# A nanobody against an intracellular proteinase inhibitor

The target is the intracellular proteinase inhibitor of Persicirhabdus sediminis, possibly a single domain of it.

Target sequence: MLWIFRGIFWGGVEFVDHQESISSELTSQRENDGKQVFIYQINNQTKYKWEDLVYTLKVYDDKDELLDVYNGKEYSWAVQPNSTGLISIKPSDLAVGARYEFEITDLRTSLY

Starting nanobody, numbered sequentially along the chain: EVQLVESGGGLVQAGGSLRLSCVASGIDIDDEVNAWYRQPPGNERDWVATIEDDKTDYADSVKGRFTVSRDNAKNTLYLQMNSLEPEDTATYYCWDAWEDIWGQGTLVTVSS

Backbone model:
Amino acid sequence: MLWIFRGIFWGGVEFVDHQESISSELTSQRENDGKQVFIYQINNQTKYKWEDLVYTLKVYDDKDELLDVYNGKEYSWAVQPNSTGLISIKPSDLAVGARYEFEITDLRTSLY
Amino acid sequence: EVQLVESGGGLVQAGGSLRLSCVASGIDIDDEVNAWYRQPPGNERDWVATIEDDKTDYADSVKGRFTVSRDNAKNTLYLQMNSLEPEDTATYYCWDAWEDIWGQGTLVTVSS
């Protein structure tokens, strides 16, 4: 009951306010017959669980020119407070390039 | 068909040890990225350990007590769990990043 009233006045927990405590690192990448798989480790140094990952994966050629951009959403994925989560990303139509840039653009948490 | 099957869970006293196995079929786990996760009763799945080639990484709560390894000849991933605590009680899952697949889990219960 009391926490319900606090919920009315509670500001949301937003990814943008915590993004410096959330990092990502490419663990592994494979390409077979044009199909690519990327494994990222996402480190969560916050006290919140984060879910509903939204990200971009940018592809550059060997002259560092942008070839392609993949926009992804992973609604069944989550990372626990002060923990790590691995994610397997299988973009369906991504150009094969020389350099890749992964960026988390949003994450959500549920507050009660 | 690609499958992961965990085994080796059971009831153990605090301070005891268990070794979990995850047998893979339909893929060769050599050079894969594999992970162990666990789901405590009433909680969500959380990361435990990762292995890629000979590089390993562990959650802070299990460092020094748990060891992930694999036997490529048996196509099997292992989790050696020593100095078990009641807080280690969970269903343990193995995960293969390339295929993005999970095993069915094996229950570990640590009694005080």

All structures and outcomes here come from computation, and none has been measured in the laboratory.

## CDR3 and CDR1 at the target's strands

What happens when the binder takes the CDR3 change Ala97Leu?

Predicted binding is greatly reduced. In the parent sequence, the best design so far, Ala97 rests against target Ile39 and hydrogen bonds through its backbone to target Ser88. With leucine, no reliable complex is modelled. The larger side chain may be hard to fit in these surroundings, and alanine stays.

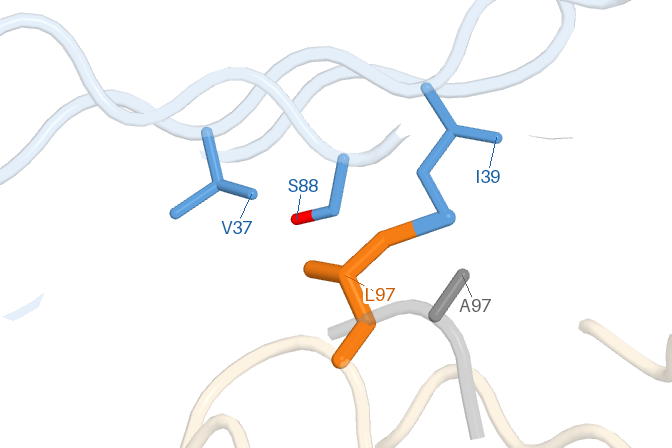
Ala97Leu beside target Val37, Ile39 and Ser88, with the old side chain in gray, the new one in orange and target residues in blue. Each close-up shows one of several predicted models, with close polar atoms joined by dashes; the text follows the consensus of the predictions, so the two can differ.

How does the neighboring CDR3 change, Trp98Asp, fare?

This candidate is inferior by the score. Trp98 lies against target Arg30 and Val37, with a backbone hydrogen bond to target Lys90. Aspartate forms a salt bridge with Arg30 and a backbone bond to target Asn32, but gives up Val37 and Lys90. Elsewhere, binder Glu52 pairs with Arg30 and binder Glu99 bonds to Asn32, while binder Asp100 leaves target Ser88. The new polar contacts apparently cannot make up for an aromatic ring, so the change is dropped.

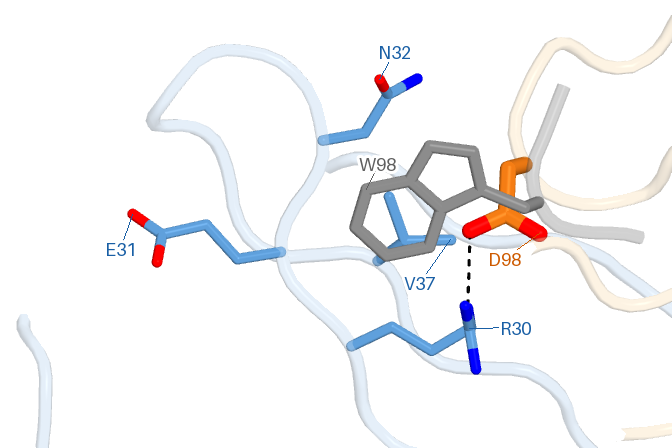
Trp98Asp with target Arg30, Glu31, Asn32 and Val37.

What does Val33Lys do in CDR1?

It improves predicted binding. Valine only packs against target Ile39, whereas lysine keeps that contact and adds a hydrogen bond to target Ser28. Its carbon chain can cover a nonpolar neighbor while its amino group reaches a polar one, which may explain the gain. Lys33 enters the parent sequence.

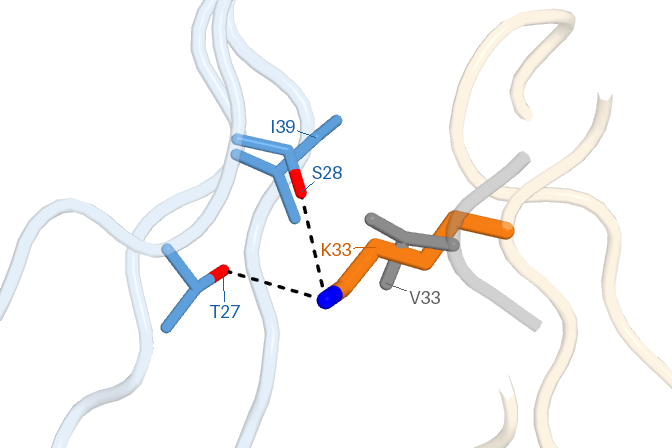
Val33Lys with target Thr27, Ser28 and Ile39.

With Lys33 in place, what is the effect of Ala97Leu?

Predicted binding is essentially unchanged. Leucine preserves alanine's contacts with target Ile39 and Ser88 and also reaches target Leu86. Binder Glu44 and Trp95 pick up target Ala78 and Ile87, respectively, but binder Trp98 loses its bond to Lys90 and binder Asp100 its contact with Ser88. These shifts may cancel, and Ala97 stays. Since positions 33 and 97 both meet Ile39, tolerance for leucine may depend on which residue shares that surface.

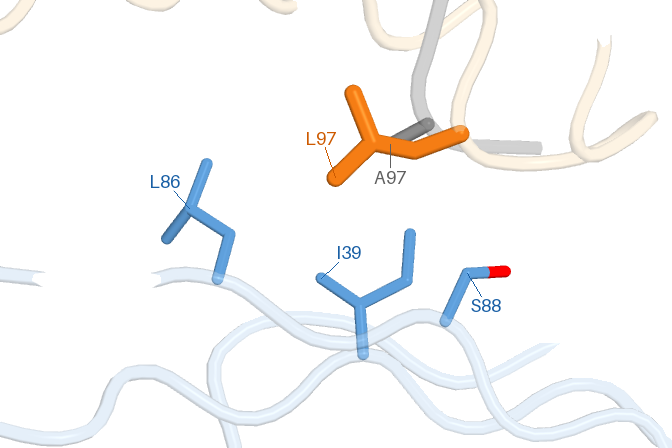
Ala97Leu with target Ile39, Leu86 and Ser88.

How does the binder respond to Ala35Tyr in CDR1?

The result is a large predicted loss. Ala35 only grazes target Leu86, and the tyrosine candidate has no dependable docked position. A faint contact need not mean spare room, and the ring probably crowds the interface. Alanine is retained.

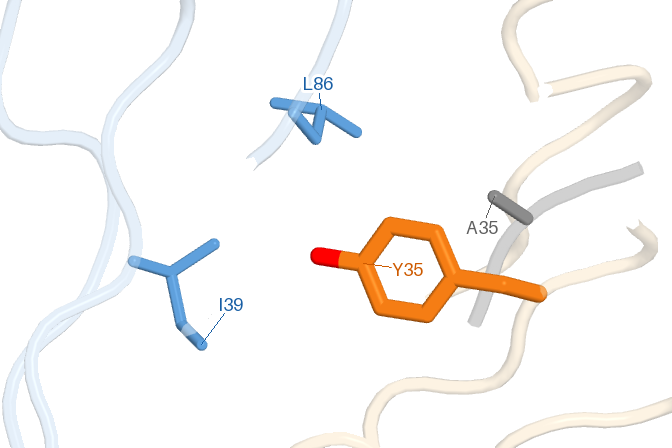
Ala35Tyr with target Ile39 and Leu86.

## CDR3 and the surface around target Lys90

What follows from Glu99Thr in CDR3?

Predicted binding falls sharply. Glu99 hydrogen bonds to target Lys90 through its backbone, which threonine could in principle do too, yet the complex can no longer be modelled with confidence. The contacts do not explain this, though threonine's branching or lack of charge might disturb the loop. The change is discarded.

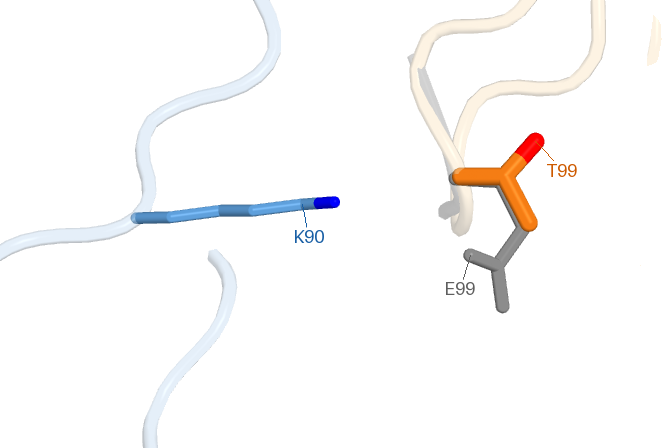
Glu99Thr, overlaid on the parent's pose, with target Lys90.

What is the outcome of Ala97Lys?

The candidate is far inferior by the score and is set aside. Alanine fits against target Ile39 while bonding to target Ser88, but lysine yields no convincing arrangement. A long, charged side chain may be costly to bury here, particularly with the binder's Lys33 already on Ile39.

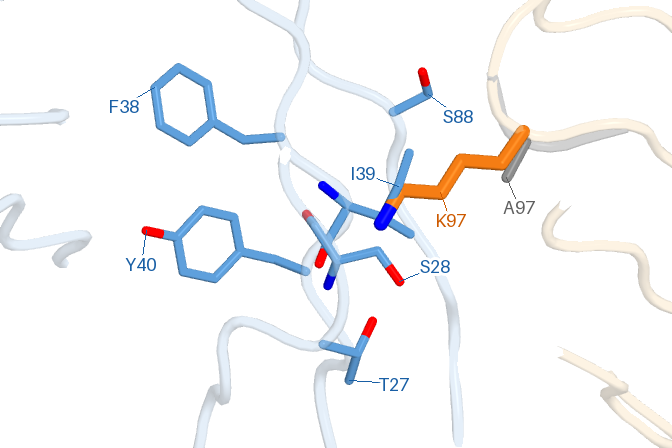
Ala97Lys, overlaid on the parent's pose, with target residues including Ser28, Ile39 and Ser88.

Further along CDR3, how does Asp100Ile compare with the parent sequence?

Predicted binding is reduced. Aspartate packs against target Ser88, and isoleucine touches both Ser88 and target Lys90. However, binder Glu99 loses its backbone bond to Lys90. The extra packing seems a poor trade for that bond and for a negative charge near the lysine, so Asp100 remains.

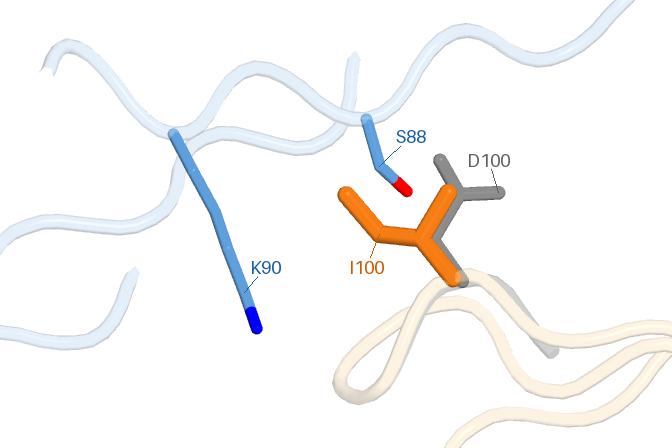
Asp100Ile with target Ser88 and Lys90.

And Asp100Arg, at the same position?

This brings a large predicted loss. Where aspartate sits against target Ser88, arginine leaves the binder without a credible binding mode. Reversing the charge so near target Lys90 could cause repulsion, and the added length may also matter. Arginine is not adopted.

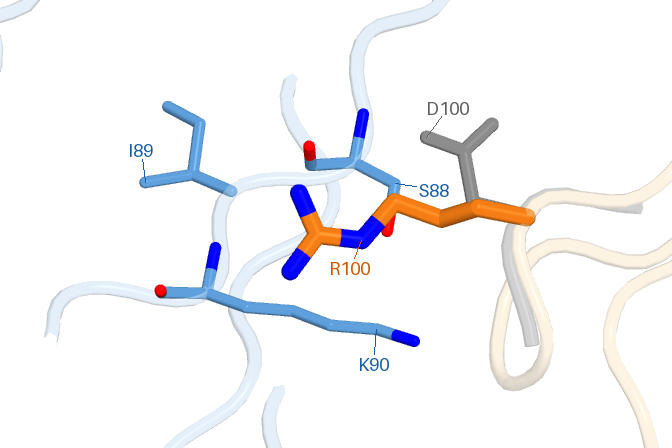
Asp100Arg, overlaid on the parent's pose, with target Ser88, Ile89 and Lys90.

What does Trp98Glu do to the interface?

Predicted binding is much reduced. In the current parent sequence, Trp98 spreads over target Ser28, Gln29, Arg30, Val37 and Ile39 and keeps its backbone bond to Lys90. Glutamate gives no reliable complex and is dropped. Together with the aspartate candidate, this suggests that covering the partly nonpolar patch matters more than matching the charge of Arg30.

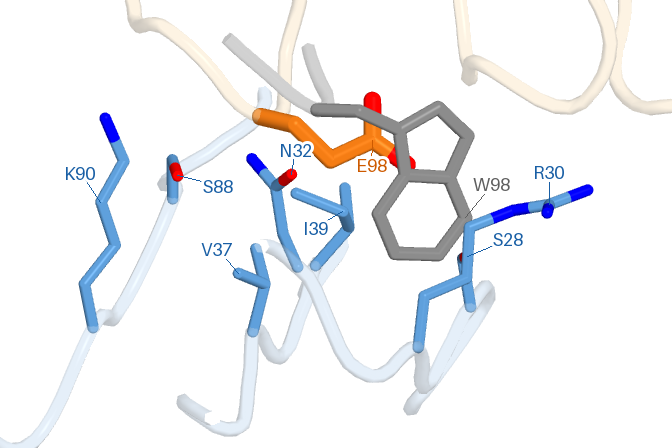
Trp98Glu with target residues including Ser28, Arg30, Val37, Ile39 and Lys90.

How does Glu99Asp, which shortens the side chain and keeps its charge, perform?

It is inferior by the score. Both residues make the same backbone hydrogen bond to target Lys90, so the contacts leave the difference unexplained. Since threonine also does poorly, glutamate's reach or its influence on loop shape may count, beyond charge alone. Glu99 is kept.

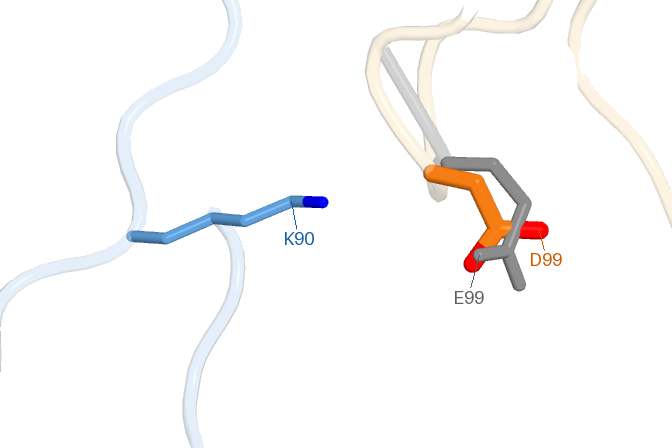
Glu99Asp with target Lys90.

What comes of Trp98Phe?

There is a predicted gain. Phenylalanine covers the same target residues as tryptophan, namely Ser28, Gln29, Arg30, Val37 and Ile39, and preserves the backbone bond to Lys90. Binder Glu32 also recovers the salt bridge with Arg30 that it has in the starting design. The smaller ring may supply the packing that the acids cannot while letting nearby residues settle more comfortably. Phe98 is carried forward.

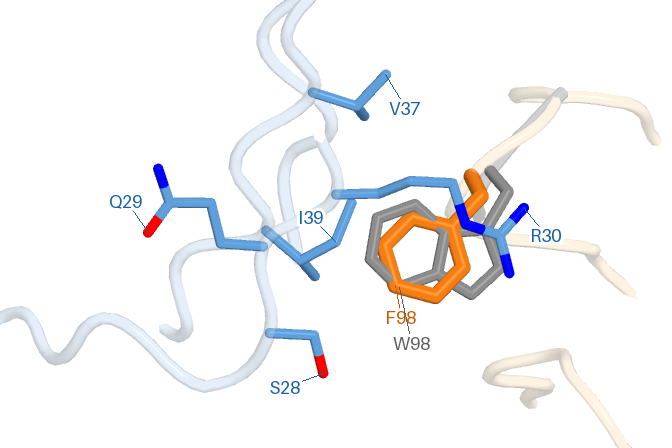
Trp98Phe with target Ser28, Gln29, Arg30, Val37 and Ile39.

## CDR1 and CDR2

What is the effect of Lys33Arg in CDR1?

Predicted binding drops steeply. In this parent sequence Lys33 packs against target Ile39, and with arginine the placement of the binder becomes uncertain. Both residues are positive and the smaller valine is tolerated, so the broad guanidinium group may simply not fit. Lysine stays.

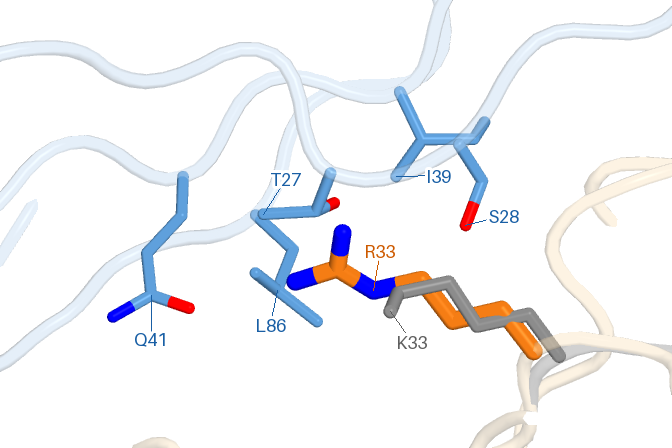
Lys33Arg, overlaid on the parent's pose, with target Thr27, Ser28, Ile39, Gln41 and Leu86.

How does Asp31Trp, also in CDR1, turn out?

The candidate is far inferior by the score. Asp31 makes a backbone hydrogen bond to target Arg30, whereas the tryptophan version produces no trustworthy complex. A bulky ring may upset the loop shape that presents this backbone, and the change is not kept.

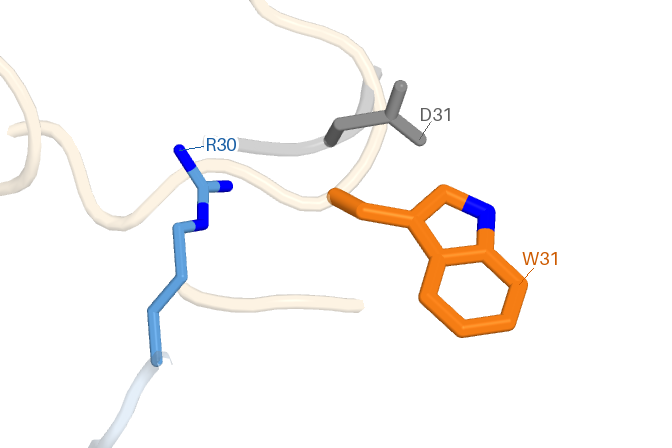
Asp31Trp with target Arg30, overlaid on the parent's pose.

In CDR2, what does Asp57Asn do?

It leaves predicted binding about the same. Aspartate merely brushes target Gln41, and asparagine has no persistent contact with the target. This peripheral charge appears to contribute little, and the parent sequence keeps Asp57.

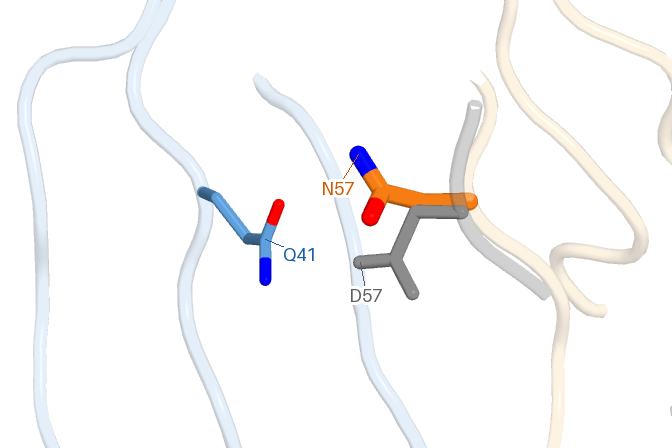
Asp57Asn with target Gln41.

Back in CDR1, how does Asn34Leu fare?

Predicted binding is improved. Neither asparagine nor leucine makes a lasting contact with the target, but the adjacent binder residue, Lys33, now packs against target Ser28. The effect is presumably indirect: leucine may pack better within the nanobody and help position the loop. Leu34 joins the parent sequence.

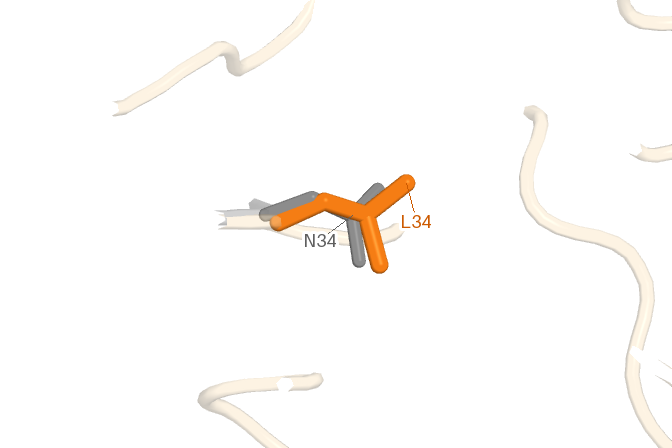
Asn34Leu, with no target residue near enough to be drawn.

## The contacts at target Ser88 and Arg30

What happens with Asp100Lys in CDR3?

A large predicted loss follows. Aspartate rests on target Ser88, but the lysine candidate cannot be placed on the target with confidence. The series suggests an electrostatic preference near target Lys90, since neutral isoleucine is harmful and both positive residues are more so, although no salt bridge from Asp100 is seen. Aspartate is retained.

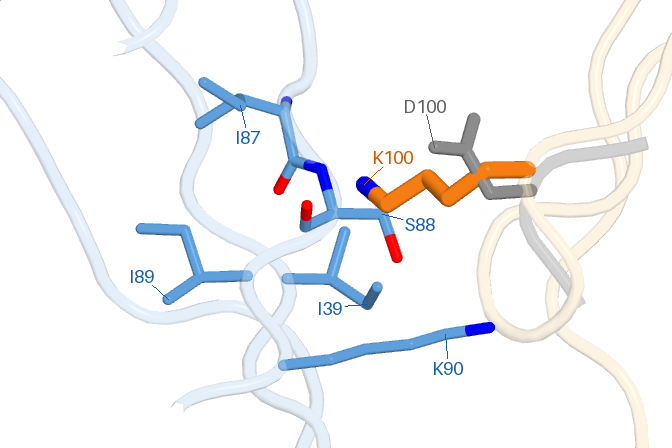
Asp100Lys, overlaid on the parent's pose, with target residues including Ser88, Ile89 and Lys90.

How does the CDR1 change Asp31Ser compare?

Predicted binding is effectively unchanged. Serine makes the same backbone hydrogen bond to target Arg30 as aspartate, which suggests that the negative charge is dispensable here. With nothing gained, Asp31 stays.

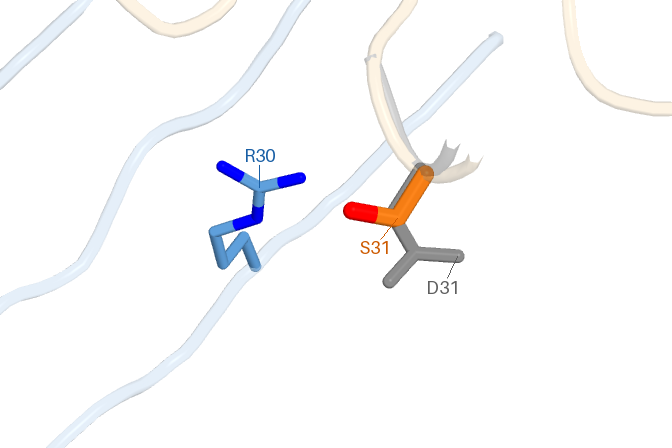
Asp31Ser with target Arg30.

What about Asp31Asn?

It is level with the parent sequence by the score and is not adopted. Asparagine also preserves the backbone bond to target Arg30. Position 31 thus seems to accept small polar residues, charged or not, while tryptophan is poorly tolerated.

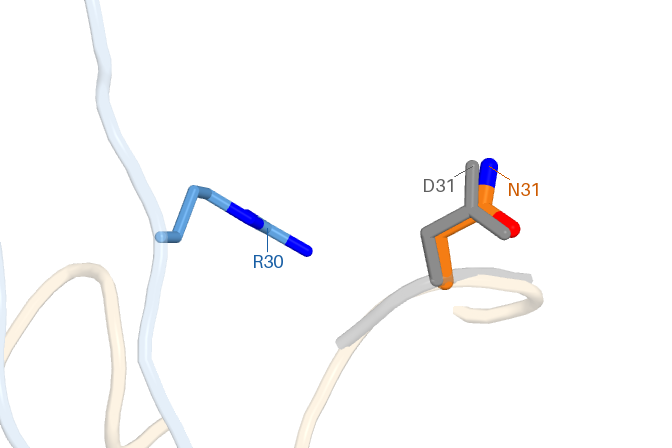
Asp31Asn with target Arg30.

## What this target asks of a binder

The best design overall is Val33Lys/Asn34Leu/Trp98Phe. It is far superior to the starting nanobody by the score, and its interface is modelled with confidence.

Its sequence is: EVQLVESGGGLVQAGGSLRLSCVASGIDIDDEKLAWYRQPPGNERDWVATIEDDKTDYADSVKGRFTVSRDNAKNTLYLQMNSLEPEDTATYYCWDAFEDIWGQGTLVTVSS

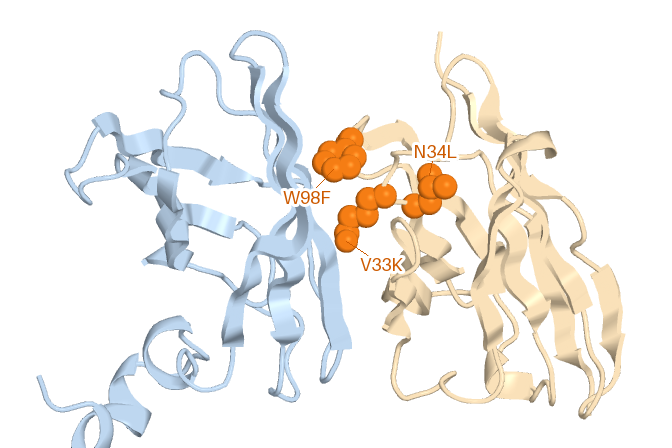
The whole final complex, with the target in pale blue, the binder in pale orange and the side chains that differ from the start as orange spheres.

The predictions favor a CDR3 that lies along the target's strands, with backbone hydrogen bonds from binder position 97 to target Ser88 and from positions 98 and 99 to target Lys90. Position 98 does best with an aromatic ring over the patch formed by target Ser28, Gln29, Arg30, Val37 and Ile39, and phenylalanine is preferred to tryptophan. Alanine suffices at 97, where leucine is at best neutral. Glutamate at 99 and aspartate at 100 outperform every replacement tried.

In CDR1, the predictions favor lysine at 33 to span target Ile39 and Ser28, leucine at 34 as likely support, and a small residue at 35. Target Arg30 is met by the backbone of a small polar residue at 31 and by a salt bridge from binder Glu32.

Other binder residues complete the modelled interface, though their preferences are untested. Tyr37 bonds to the backbone of target Leu86, Trp47 packs on target Thr84 and Leu86, and Trp95 on Leu86 and Ser88. Glu44 pairs with target Lys49, Asp46 meets target Gln80 and Ser83, and Glu52 bonds to target Ser28.

The predictions argue against large rings at binder positions 31 and 35, arginine at 33, lysine at 97, acids at 98, shorter side chains at 99, and nonpolar or especially positive residues at 100.